# Substitutions in an antibody Fv against an FCD domain-containing protein

The target is an FCD domain-containing protein from *Paracoccus saliphilus*.

Target sequence: MASGLDNPFLQQAYVTNRNRIAIIQNARSFLADRVVPAMREHLEIIAALESGDSDAVVDRIEHHLKLTLRWWGV

Starting heavy and light chains, each numbered sequentially: VH: QVQLQQSGPELVKPGASVKISCKASGYTFTKHFLSWVKQRPGEGPEWIGRIVPKYGLPSSTGKFKDKATLTADKSSNTAYIHLSSLTSEDSAVYFCARNEYSNTLVYWGQGTTLTVSS VL: DIQMTQSPASLSASVGEAVTITCRLSENTGSRLAWYQQKQGKSPQLLVYRASNLAEGVPSRFSGSGSGTQFSLKINSLQPEDFGTYYCQHHNSYTATFGGGTKLEIK

Backbone model:
């Protein structure tokens, strides 16, 4: 976990940064649990945009926002 | 005209694997998502998952996570479903279909009958 | 997982009658519900998407309605070609769950 975040919006994430010794061990889990899935969600949004299917675009943006908010505890 | 042409019927023994193909024509393969659906005799359709052909990105339901592998070959405009460790429960018709209006399915392949028999 | 309960499981009706088929979901999905018709030996055919929008080429005697957890498909003035099995489907960005079906038989 790391510390040192400077603004109010990031201070919840600041608490997760407090224990620097665990950062390396948690990086593999964070990458698998959120970073890679989030990148896939972005690629799916791009693909939906290219298809011209506005229902797919709206659905995938909504899904991405829901998962992002859950990840940050909102 | 959008067409999805699937490979022919398969008769296999339990424990084997099979790969069913779905060749797309009449549209830009990489601009649309493609789904796979399982339907056992006398039962309703069951959505397995879909592939994003442009990036080769699959997504499937948890039930099929260890059973089905979805892939796409952009050079041949062909999607594939690979089914492993077959049992009699896998005997069904398998459809490919192109997604529209999010995950509704408008353009369907003709179906591929898989029979798993001892 | 969203549980979908379709009713009735089967029904018989005469040409010219109107019928209504319902689909209940275990949680509120807004309006992302589709209806399909499947004739024996054929793939399903989309009738309605997003609760009430008719798919291209679908006759106006078909109509969908509902929102949230309860949806209906109505067929006015049944025709001989309308017999078959009807399925509802929840359609969203990551899954596409189908209901159990309603078999419509023409008397």
């Amino acid at each position: 976990m790391a510390s040192g975040l400077d603004n109010p919006f990031l201070q919840q994430a600041y608490v997760t940064n407090r224990n620097r010794i665990a950062i390396i061990q948690n990086a593999r889990s964070f990458l698998a649990d959120r970073v890679v899935p989030a990148m896939r969600e972005h690629l799916e949004i791009i693909a939906a945009l290219e298809s011209g299917d506005s229902d797919a675009v709206v659905d995938r943006i909504e899904h991405h926002l829901k998962l992002t908010l859950r990840w940050w505890g909102v | 005209q959008v067409q999805l042409q699937q490979s022919g019927p398969e008769l296999v023994k339990p424990g084997a694997s099979v790969k069913i193909s779905c060749k797309a024509s009449g549209y830009t393969f990489t601009k649309h998502f493609l789904s796979w659906v399982k339907q056992r005799p006398g039962e309703g359709p069951e959505w397995i998952g879909r592939i994003v052909p442009k990036y080769g990105l699959p997504s499937s339901t948890g039930k099929f996570k260890d059973k089905a592998t979805l892939t796409a070959d952009k050079s041949s405009n062909t999607a594939y479903i690979h089914l492993s460790s077959l049992t009699s429960e896998d005997s069904a018709v398998y459809f490919c279909a192109r997604n529209e209006y999010s995950n509704t399915l408008v353009y369907w392949g003709q179906g591929t009958t898989l029979t798993v028999s001892s | 997982d969203i549980q979908m309960t379709q009713s009735p499981a089967s029904l018989s009706a005469s040409v010219g009658e109107a019928v209504t088929i319902t689909c209940r979901l275990s949680e509120n999905t807004g309006s992302r519900l589709a209806w399909y018709q499947q004739k024996q030996g054929k793939s399903p055919q989309l009738l309605v998407y997003r609760a009430s929008n008719l798919a291209e080429g679908v006759p106006s005697r078909f109509s969908g309605s509902g929102s949230g957890t309860q949806f209906s498909l109505k067929i006015n003035s049944l025709q001989p070609e309308d017999f078959g099995t009807y399925y509802c489907q929840h359609h969203n960005s990551y899954t596409a769950t189908f209901g159990g079906g309603t078999k419509l038989e023409i008397k």

All structures and outcomes below are computed predictions, and none has been tested experimentally.

## Trial 1: heavy Y55M, heavy Y101K, light Y94L

The heavy substitutions are Y to M at position 55 and Y to K at position 101, with Y to L at light position 94. Heavy Y55 rests against target L43 and A47, heavy Y101 hydrogen-bonds through its backbone to target D53, and light Y94 contacts target H63.

Predicted affinity after these substitutions is greatly reduced. No reliable binding pose emerges, so the loss cannot be traced to any one tyrosine.

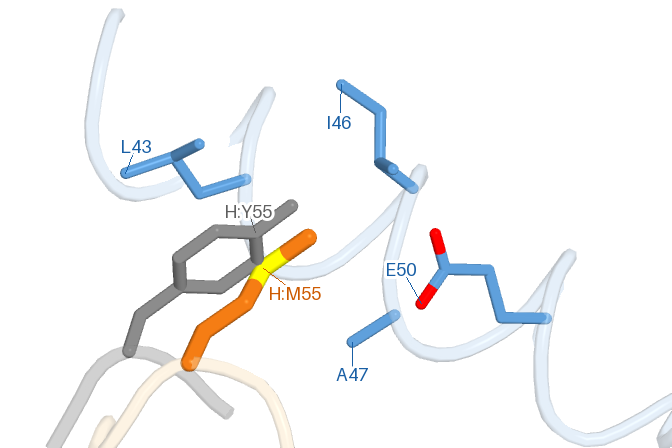
Heavy Y55M beside target L43, I46, A47 and E50, with the old side chain gray, the new one orange and the target blue. Only one of the repeated predictions is pictured each time, with dashes for its possible hydrogen bonds; a bond that most other predictions lack is treated as absent in the text.

## Trial 2: heavy K54Y, heavy N103R, light S93A

This trial combines heavy K to Y at position 54 and N to R at position 103 with light S to A at position 93. Heavy K54 forms a salt bridge with target E50, and heavy N103 grazes target R60. Light S93 contacts target D59, R60 and H63, with a backbone hydrogen bond to R60.

Against the parent sequence (the best design so far), the variant is predicted to bind far more weakly. Its placement is uncertain. Losing the salt bridge and adding positive charge near target R60 could both contribute.

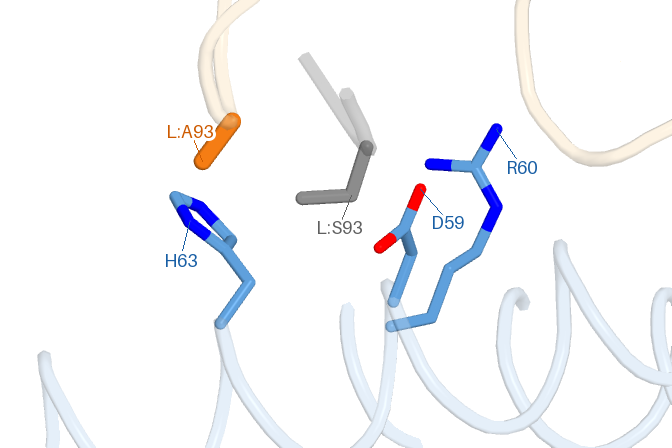
Light S93A near target D59, R60 and H63, with the variant laid onto the earlier pose.

## Trial 3: heavy L57K, light R32P, light Y94T

Heavy L to K at position 57 accompanies light R to P at position 32 and Y to T at position 94. Heavy L57 touches target L43, light R32 pairs with target D59 and E62, and light Y94 meets target H63.

Here the substitutions sharply lower predicted binding, leaving no dependable pose. Proline cannot replace arginine's salt bridges, and lysine suits a leucine neighbour poorly, but these possible causes are not separated.

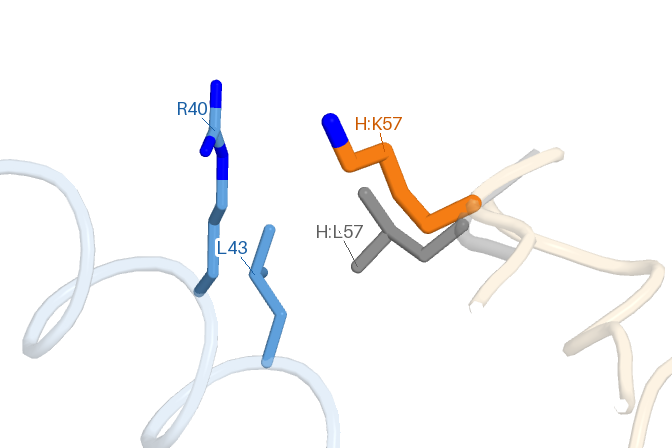
Heavy L57K beside target R40 and L43.

## Trial 4: heavy H32Q, heavy L57F, light Y94F

The substitutions are heavy H to Q at position 32 and L to F at position 57, plus light Y to F at position 94. The original residues respectively brush target S51, contact target L43 and lie against target H63.

Predicted affinity is essentially unchanged, and the parent sequence stays. Heavy Q32 hydrogen-bonds to the backbone of target S51, heavy F57 spans target R40, L43 and E44, and light F94 covers target D59, R60 and H63, while light S93 loses H63. The rings appear to fit, although broader contact brings no net gain.

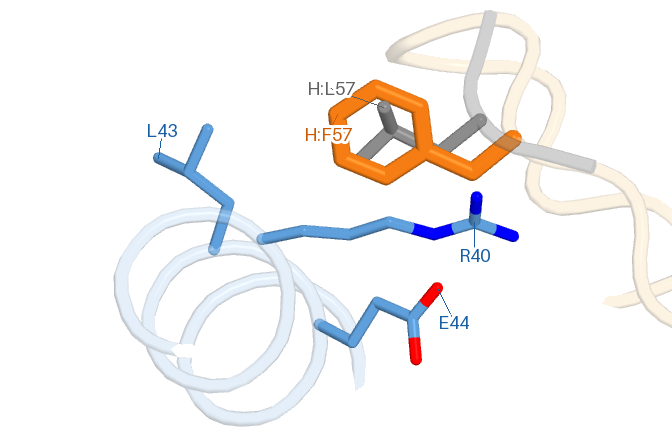
Heavy L57F with target R40, L43 and E44.

## Trial 5: heavy R50L, light R50L, light Y94W

Both chains receive R to L at position 50, and the light chain also receives Y to W at position 94. Heavy R50 forms a salt bridge with target E44 but lies near the like-charged target R60. Light R50 pairs with target D55, and light Y94 touches target H63.

Compared with the parent sequence, the variant is expected to bind more weakly. Neither leucine holds a steady contact, while light W94 lies across target D59, R60 and H63. Nearby hydrogen bonds rearrange, and heavy Y101 loses its bond to target D53. The missing salt bridges plausibly outweigh any added packing.

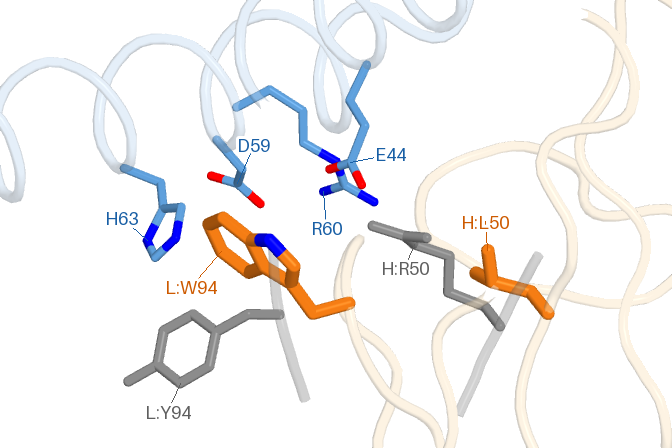
Light Y94W and heavy R50L with target E44, D59, R60 and H63.

## Trial 6: heavy Y55H, heavy L57E, heavy Y101L

The heavy chain takes Y to H at position 55, L to E at position 57 and Y to L at position 101. Heavy Y55 and L57 share target L43, with Y55 also reaching A47. The heavy Y101 backbone bonds to target D53.

Here the combination greatly lowers modelled binding, and no pose is convincing. More polar side chains may suit the L43 patch poorly, though position 101 could equally be responsible.

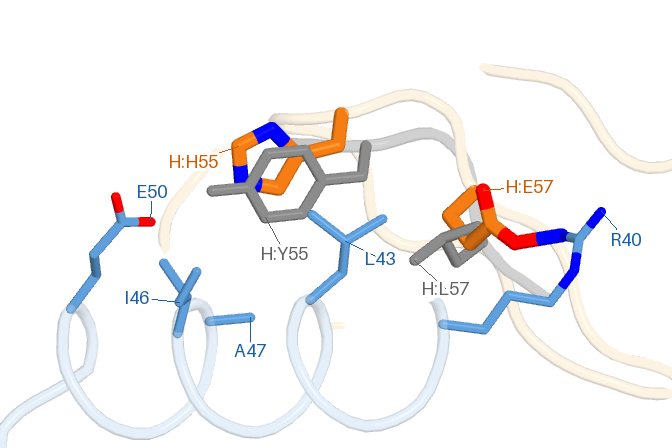
Heavy Y55H and L57E near target R40, L43, I46, A47 and E50.

## Trial 7: heavy E100K

The sole substitution is E to K at heavy position 100, in CDR-H3, where the glutamate only skims target D53.

Predicted affinity after this charge reversal is improved, and the variant becomes the parent sequence. Heavy K100 remains at the margin of target D53, and light S93 loses some packing against target R60. With no new salt bridge, the likely explanation is longer-range electrostatics: an acidic surface that repels glutamate should attract lysine.

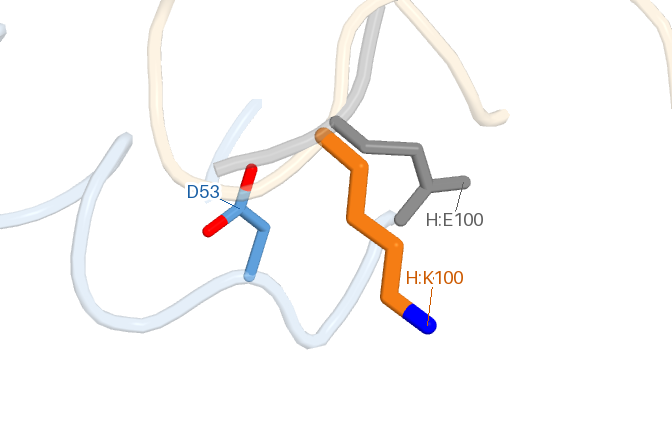
Heavy E100K near target D53.

## Trial 8: light A55F

This trial introduces A to F at light position 55, a CDR-L2 site without stable target contact.

The variant and the parent sequence are predicted to bind about equally, so alanine is retained. Light F55 also makes no lasting contact, although light S93 gains packing against target R60 and a hydrogen bond to H63. The ring is probably too remote to help.

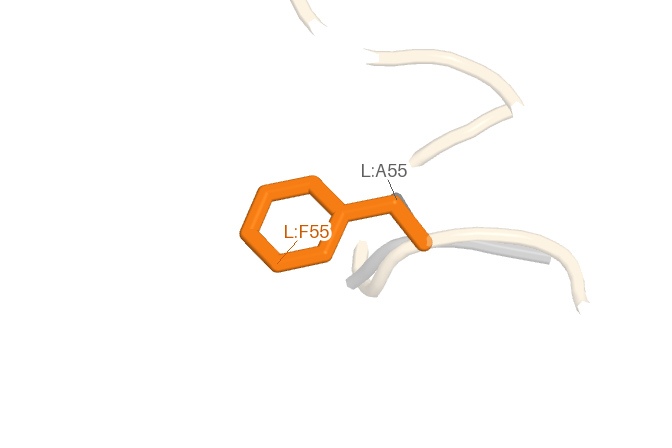
Light A55F, with no target residue close enough to be drawn.

## Trial 9: heavy K54P, heavy Y55F, light R32I

Heavy K to P at position 54 and Y to F at position 55 join light R to I at position 32. Heavy K54 pairs with target E50, heavy Y55 covers target L43 and A47, and light R32 bridges to target D59 and E62.

Here the substitutions lower predicted binding steeply. The complex has no trustworthy pose. Removing positive partners for the target's acids is a plausible cause, and proline may also distort CDR-H2.

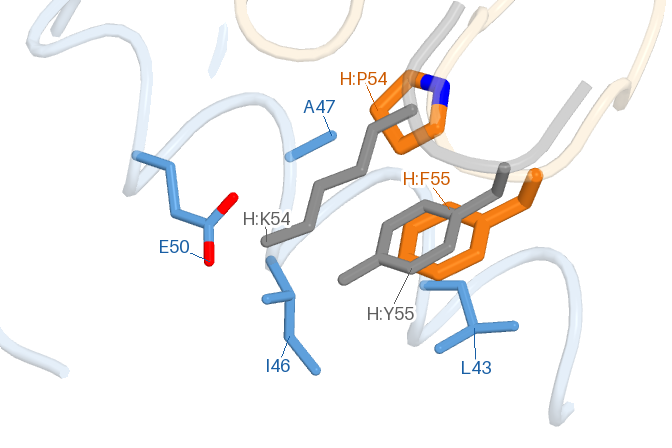
Heavy Y55F and K54P beside target L43, I46, A47 and E50.

## Trial 10: light S93N

The substitution is S to N at light position 93, in CDR-L3. The serine touches target H63 and makes a backbone hydrogen bond to target R60.

Predicted affinity is about the same, and the parent sequence stands. Asparagine preserves both interactions, consistent with a hydrogen bond that does not need the serine side chain.

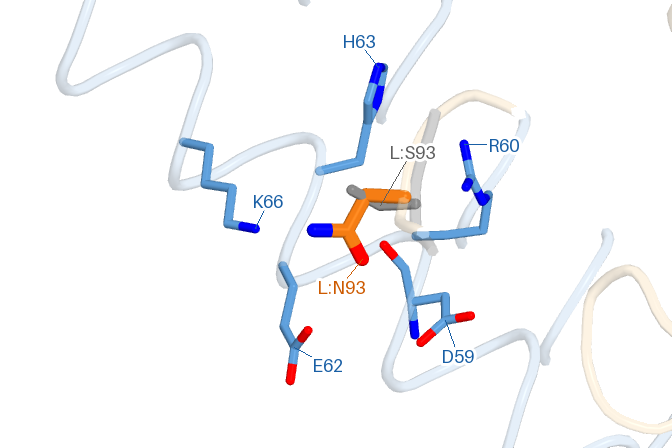
Light S93N among target D59, R60, E62, H63 and K66.

## Trial 11: light T29V, light S31N, light S93N

The light chain receives T to V at position 29, S to N at position 31 and S to N at position 93. Light T29 and S31, in CDR-L1, have no persistent target contacts, whereas light S93 engages target R60 and H63.

Relative to the parent sequence, the variant is predicted to bind more tightly, and all three substitutions are carried forward. None of the new residues steadily touches the target. Instead, light H91 gains a hydrogen bond to target D59, and light Y94 contacts D59 and hydrogen-bonds to E62. Since N93 alone is neutral, one or both CDR-L1 substitutions probably contribute, perhaps by repositioning CDR-L3.

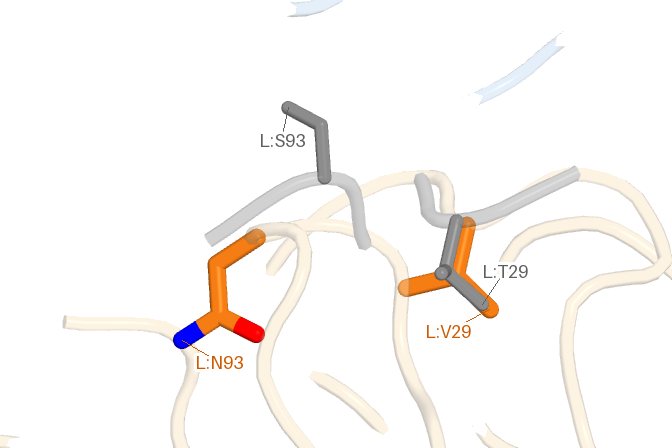
Light S93N and T29V, with the old binder laid onto the new pose and no target residue close enough to be drawn.

## Trial 12: heavy Y101I

This trial makes Y to I at heavy position 101, whose backbone hydrogen-bonds to target D53.

Here isoleucine alone drastically lowers predicted binding, and no credible pose remains. A backbone contact does not explain such side-chain sensitivity. The tyrosine may support the shape of CDR-H3, an idea compatible with the poor predictions for the variants containing lysine or leucine here.

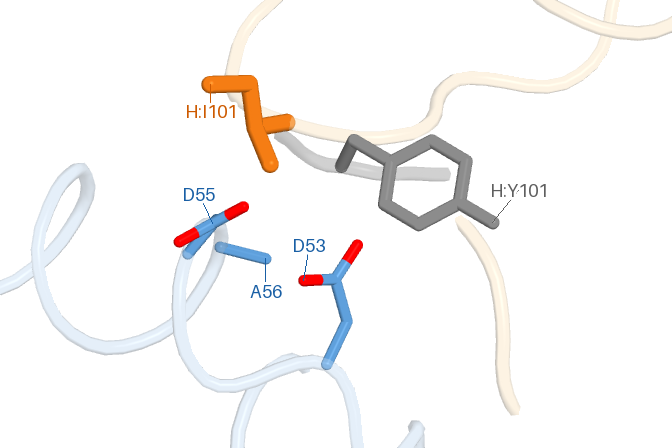
Heavy Y101I near target D53, D55 and A56.

## Trial 13: heavy F33V, heavy Y55P, light R32K

Heavy F to V at position 33 and Y to P at position 55 are combined with light R to K at position 32. Heavy F33 lies against target A47 and R60, heavy Y55 against target L43 and A47, and light R32 pairs with target D59 and E62.

Predicted affinity is greatly reduced. Heavy V33 scarcely reaches target R60, heavy P55 disengages, and heavy K54 loses its salt bridge to target E50. New contacts elsewhere, including light N93 to target K66, do not compensate. Light K32 keeps the arginine's salt bridges, so suspicion falls mainly on the lost heavy-chain rings.

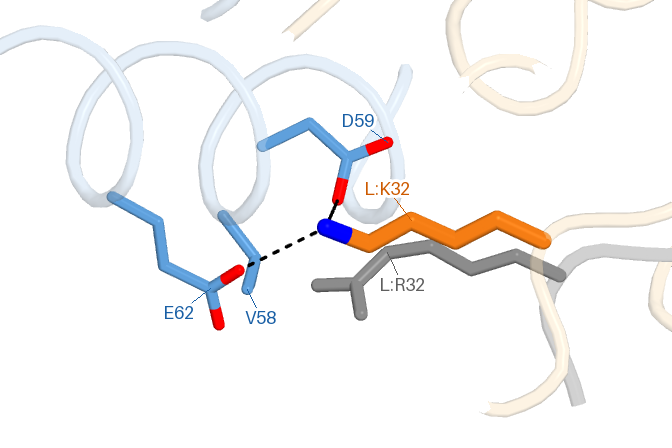
Light R32K with target V58, D59 and E62.

## Trial 14: heavy K100S, light V29T, light N31S

Heavy K to S at position 100 accompanies the light reversions V to T at position 29 and N to S at position 31. Heavy K100 grazes target D53, and neither light residue has a stable target contact.

Versus the parent sequence, the variant is expected to bind more weakly. Heavy S100 still just reaches target D53, and the restored light residues stay clear. Light N93 returns to target R60 and H63, while light Y94 loses D59 and E62. This supports an indirect role for CDR-L1, although the lost positive charge may also matter.

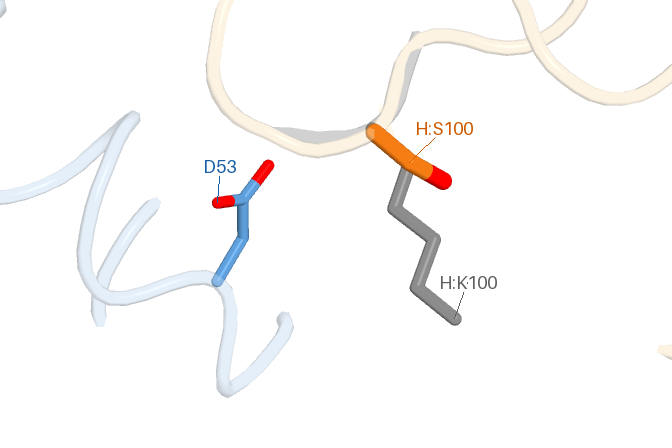
Heavy K100S near target D53.

## Trial 15: heavy S102F

The substitution is S to F at heavy position 102. The serine sits against target D55 and D59, hydrogen-bonding to D59 and, through its backbone, to target D53.

Here phenylalanine lowers predicted binding. It keeps the backbone bond and contacts target D55, A56, D59 and R60, but cannot hydrogen-bond to D59. Light H91 also loses its bond to D59, and heavy R50 its salt bridge to target E44. A bulky nonpolar ring probably disrupts this polar site.

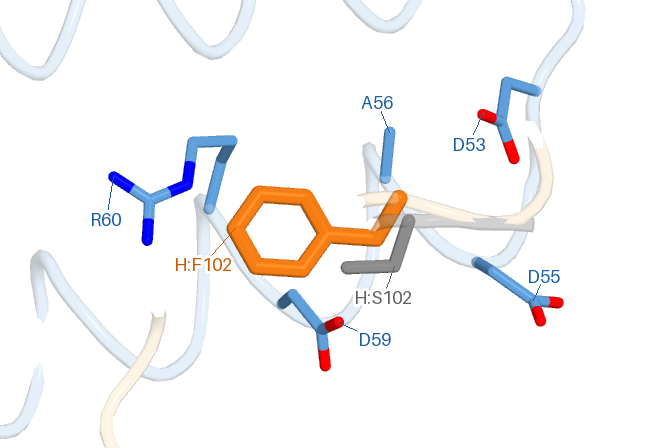
Heavy S102F among target D53, D55, A56, D59 and R60.

## Trial 16: heavy Y55L, heavy L57S, light Y94F

Heavy Y to L at position 55 and L to S at position 57 join light Y to F at position 94. Heavy Y55 contacts target L43 and A47, and heavy L57 contacts target R40 and L43. Light Y94 spans target D59, E62, H63 and K66, hydrogen-bonding to E62 and K66.

Predicted affinity is effectively unchanged, and the parent sequence is kept. Heavy L55 meets target L43 and E44, and heavy S57 hydrogen-bonds to E44. Light F94 still touches target E62, H63 and K66 without hydrogen bonds, while light R32 and H91 lose their bonds to D59. Heavy-chain gains, including F33 against target A48 and V52 against E44, may offset these losses.

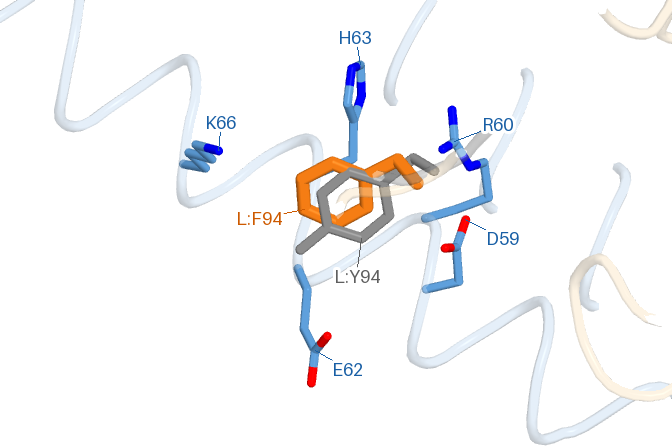
Light Y94F with target D59, R60, E62, H63 and K66.

## Final design

The best design is the trial 11 variant, carrying heavy E100K and light T29V, S31N and S93N. It is predicted to bind far better than the starting antibody, with moderate confidence in the modelled interface.

Final sequences: VH: QVQLQQSGPELVKPGASVKISCKASGYTFTKHFLSWVKQRPGEGPEWIGRIVPKYGLPSSTGKFKDKATLTADKSSNTAYIHLSSLTSEDSAVYFCARNKYSNTLVYWGQGTTLTVSS VL: DIQMTQSPASLSASVGEAVTITCRLSENVGNRLAWYQQKQGKSPQLLVYRASNLAEGVPSRFSGSGSGTQFSLKINSLQPEDFGTYYCQHHNNYTATFGGGTKLEIK

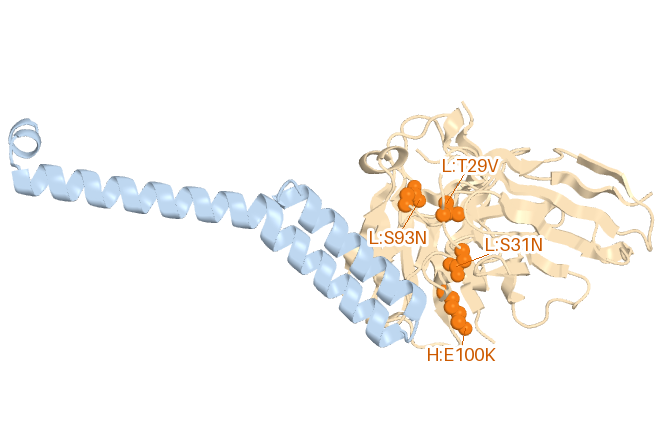
The whole final complex, with the target pale blue, the binder pale orange and side chains differing from the start as orange spheres.

## What the predictions favor against this target

The predictions favor positive side chains facing the target's acidic helices: heavy R50 at target E44, heavy K54 at E50, light R50 at D55, and light R32 at D59 and E62. These pairings are tested only in combined substitutions. Lysine is also preferred to glutamate at heavy position 100, near target D53.

In CDR-H3, the predictions favor tyrosine at position 101 and a small hydrogen-bonding serine at 102. Heavy F33 and Y55 supply nonpolar packing around target L43 and A47, although leucine at 55, and phenylalanine or serine at 57, are tolerated in combinations. An aromatic residue at light position 94 suits the surface around target H63. Light V29 and N31, taken together with N93, appear to help indirectly by bringing light H91 and Y94 to target D59 and E62.

The clearest things to avoid are isoleucine at heavy 101, phenylalanine at heavy 102 and negative charge at heavy 100. Combinations that strip salt bridges, put proline in contacting loops or place charge at heavy 57 also fare poorly in the predictions.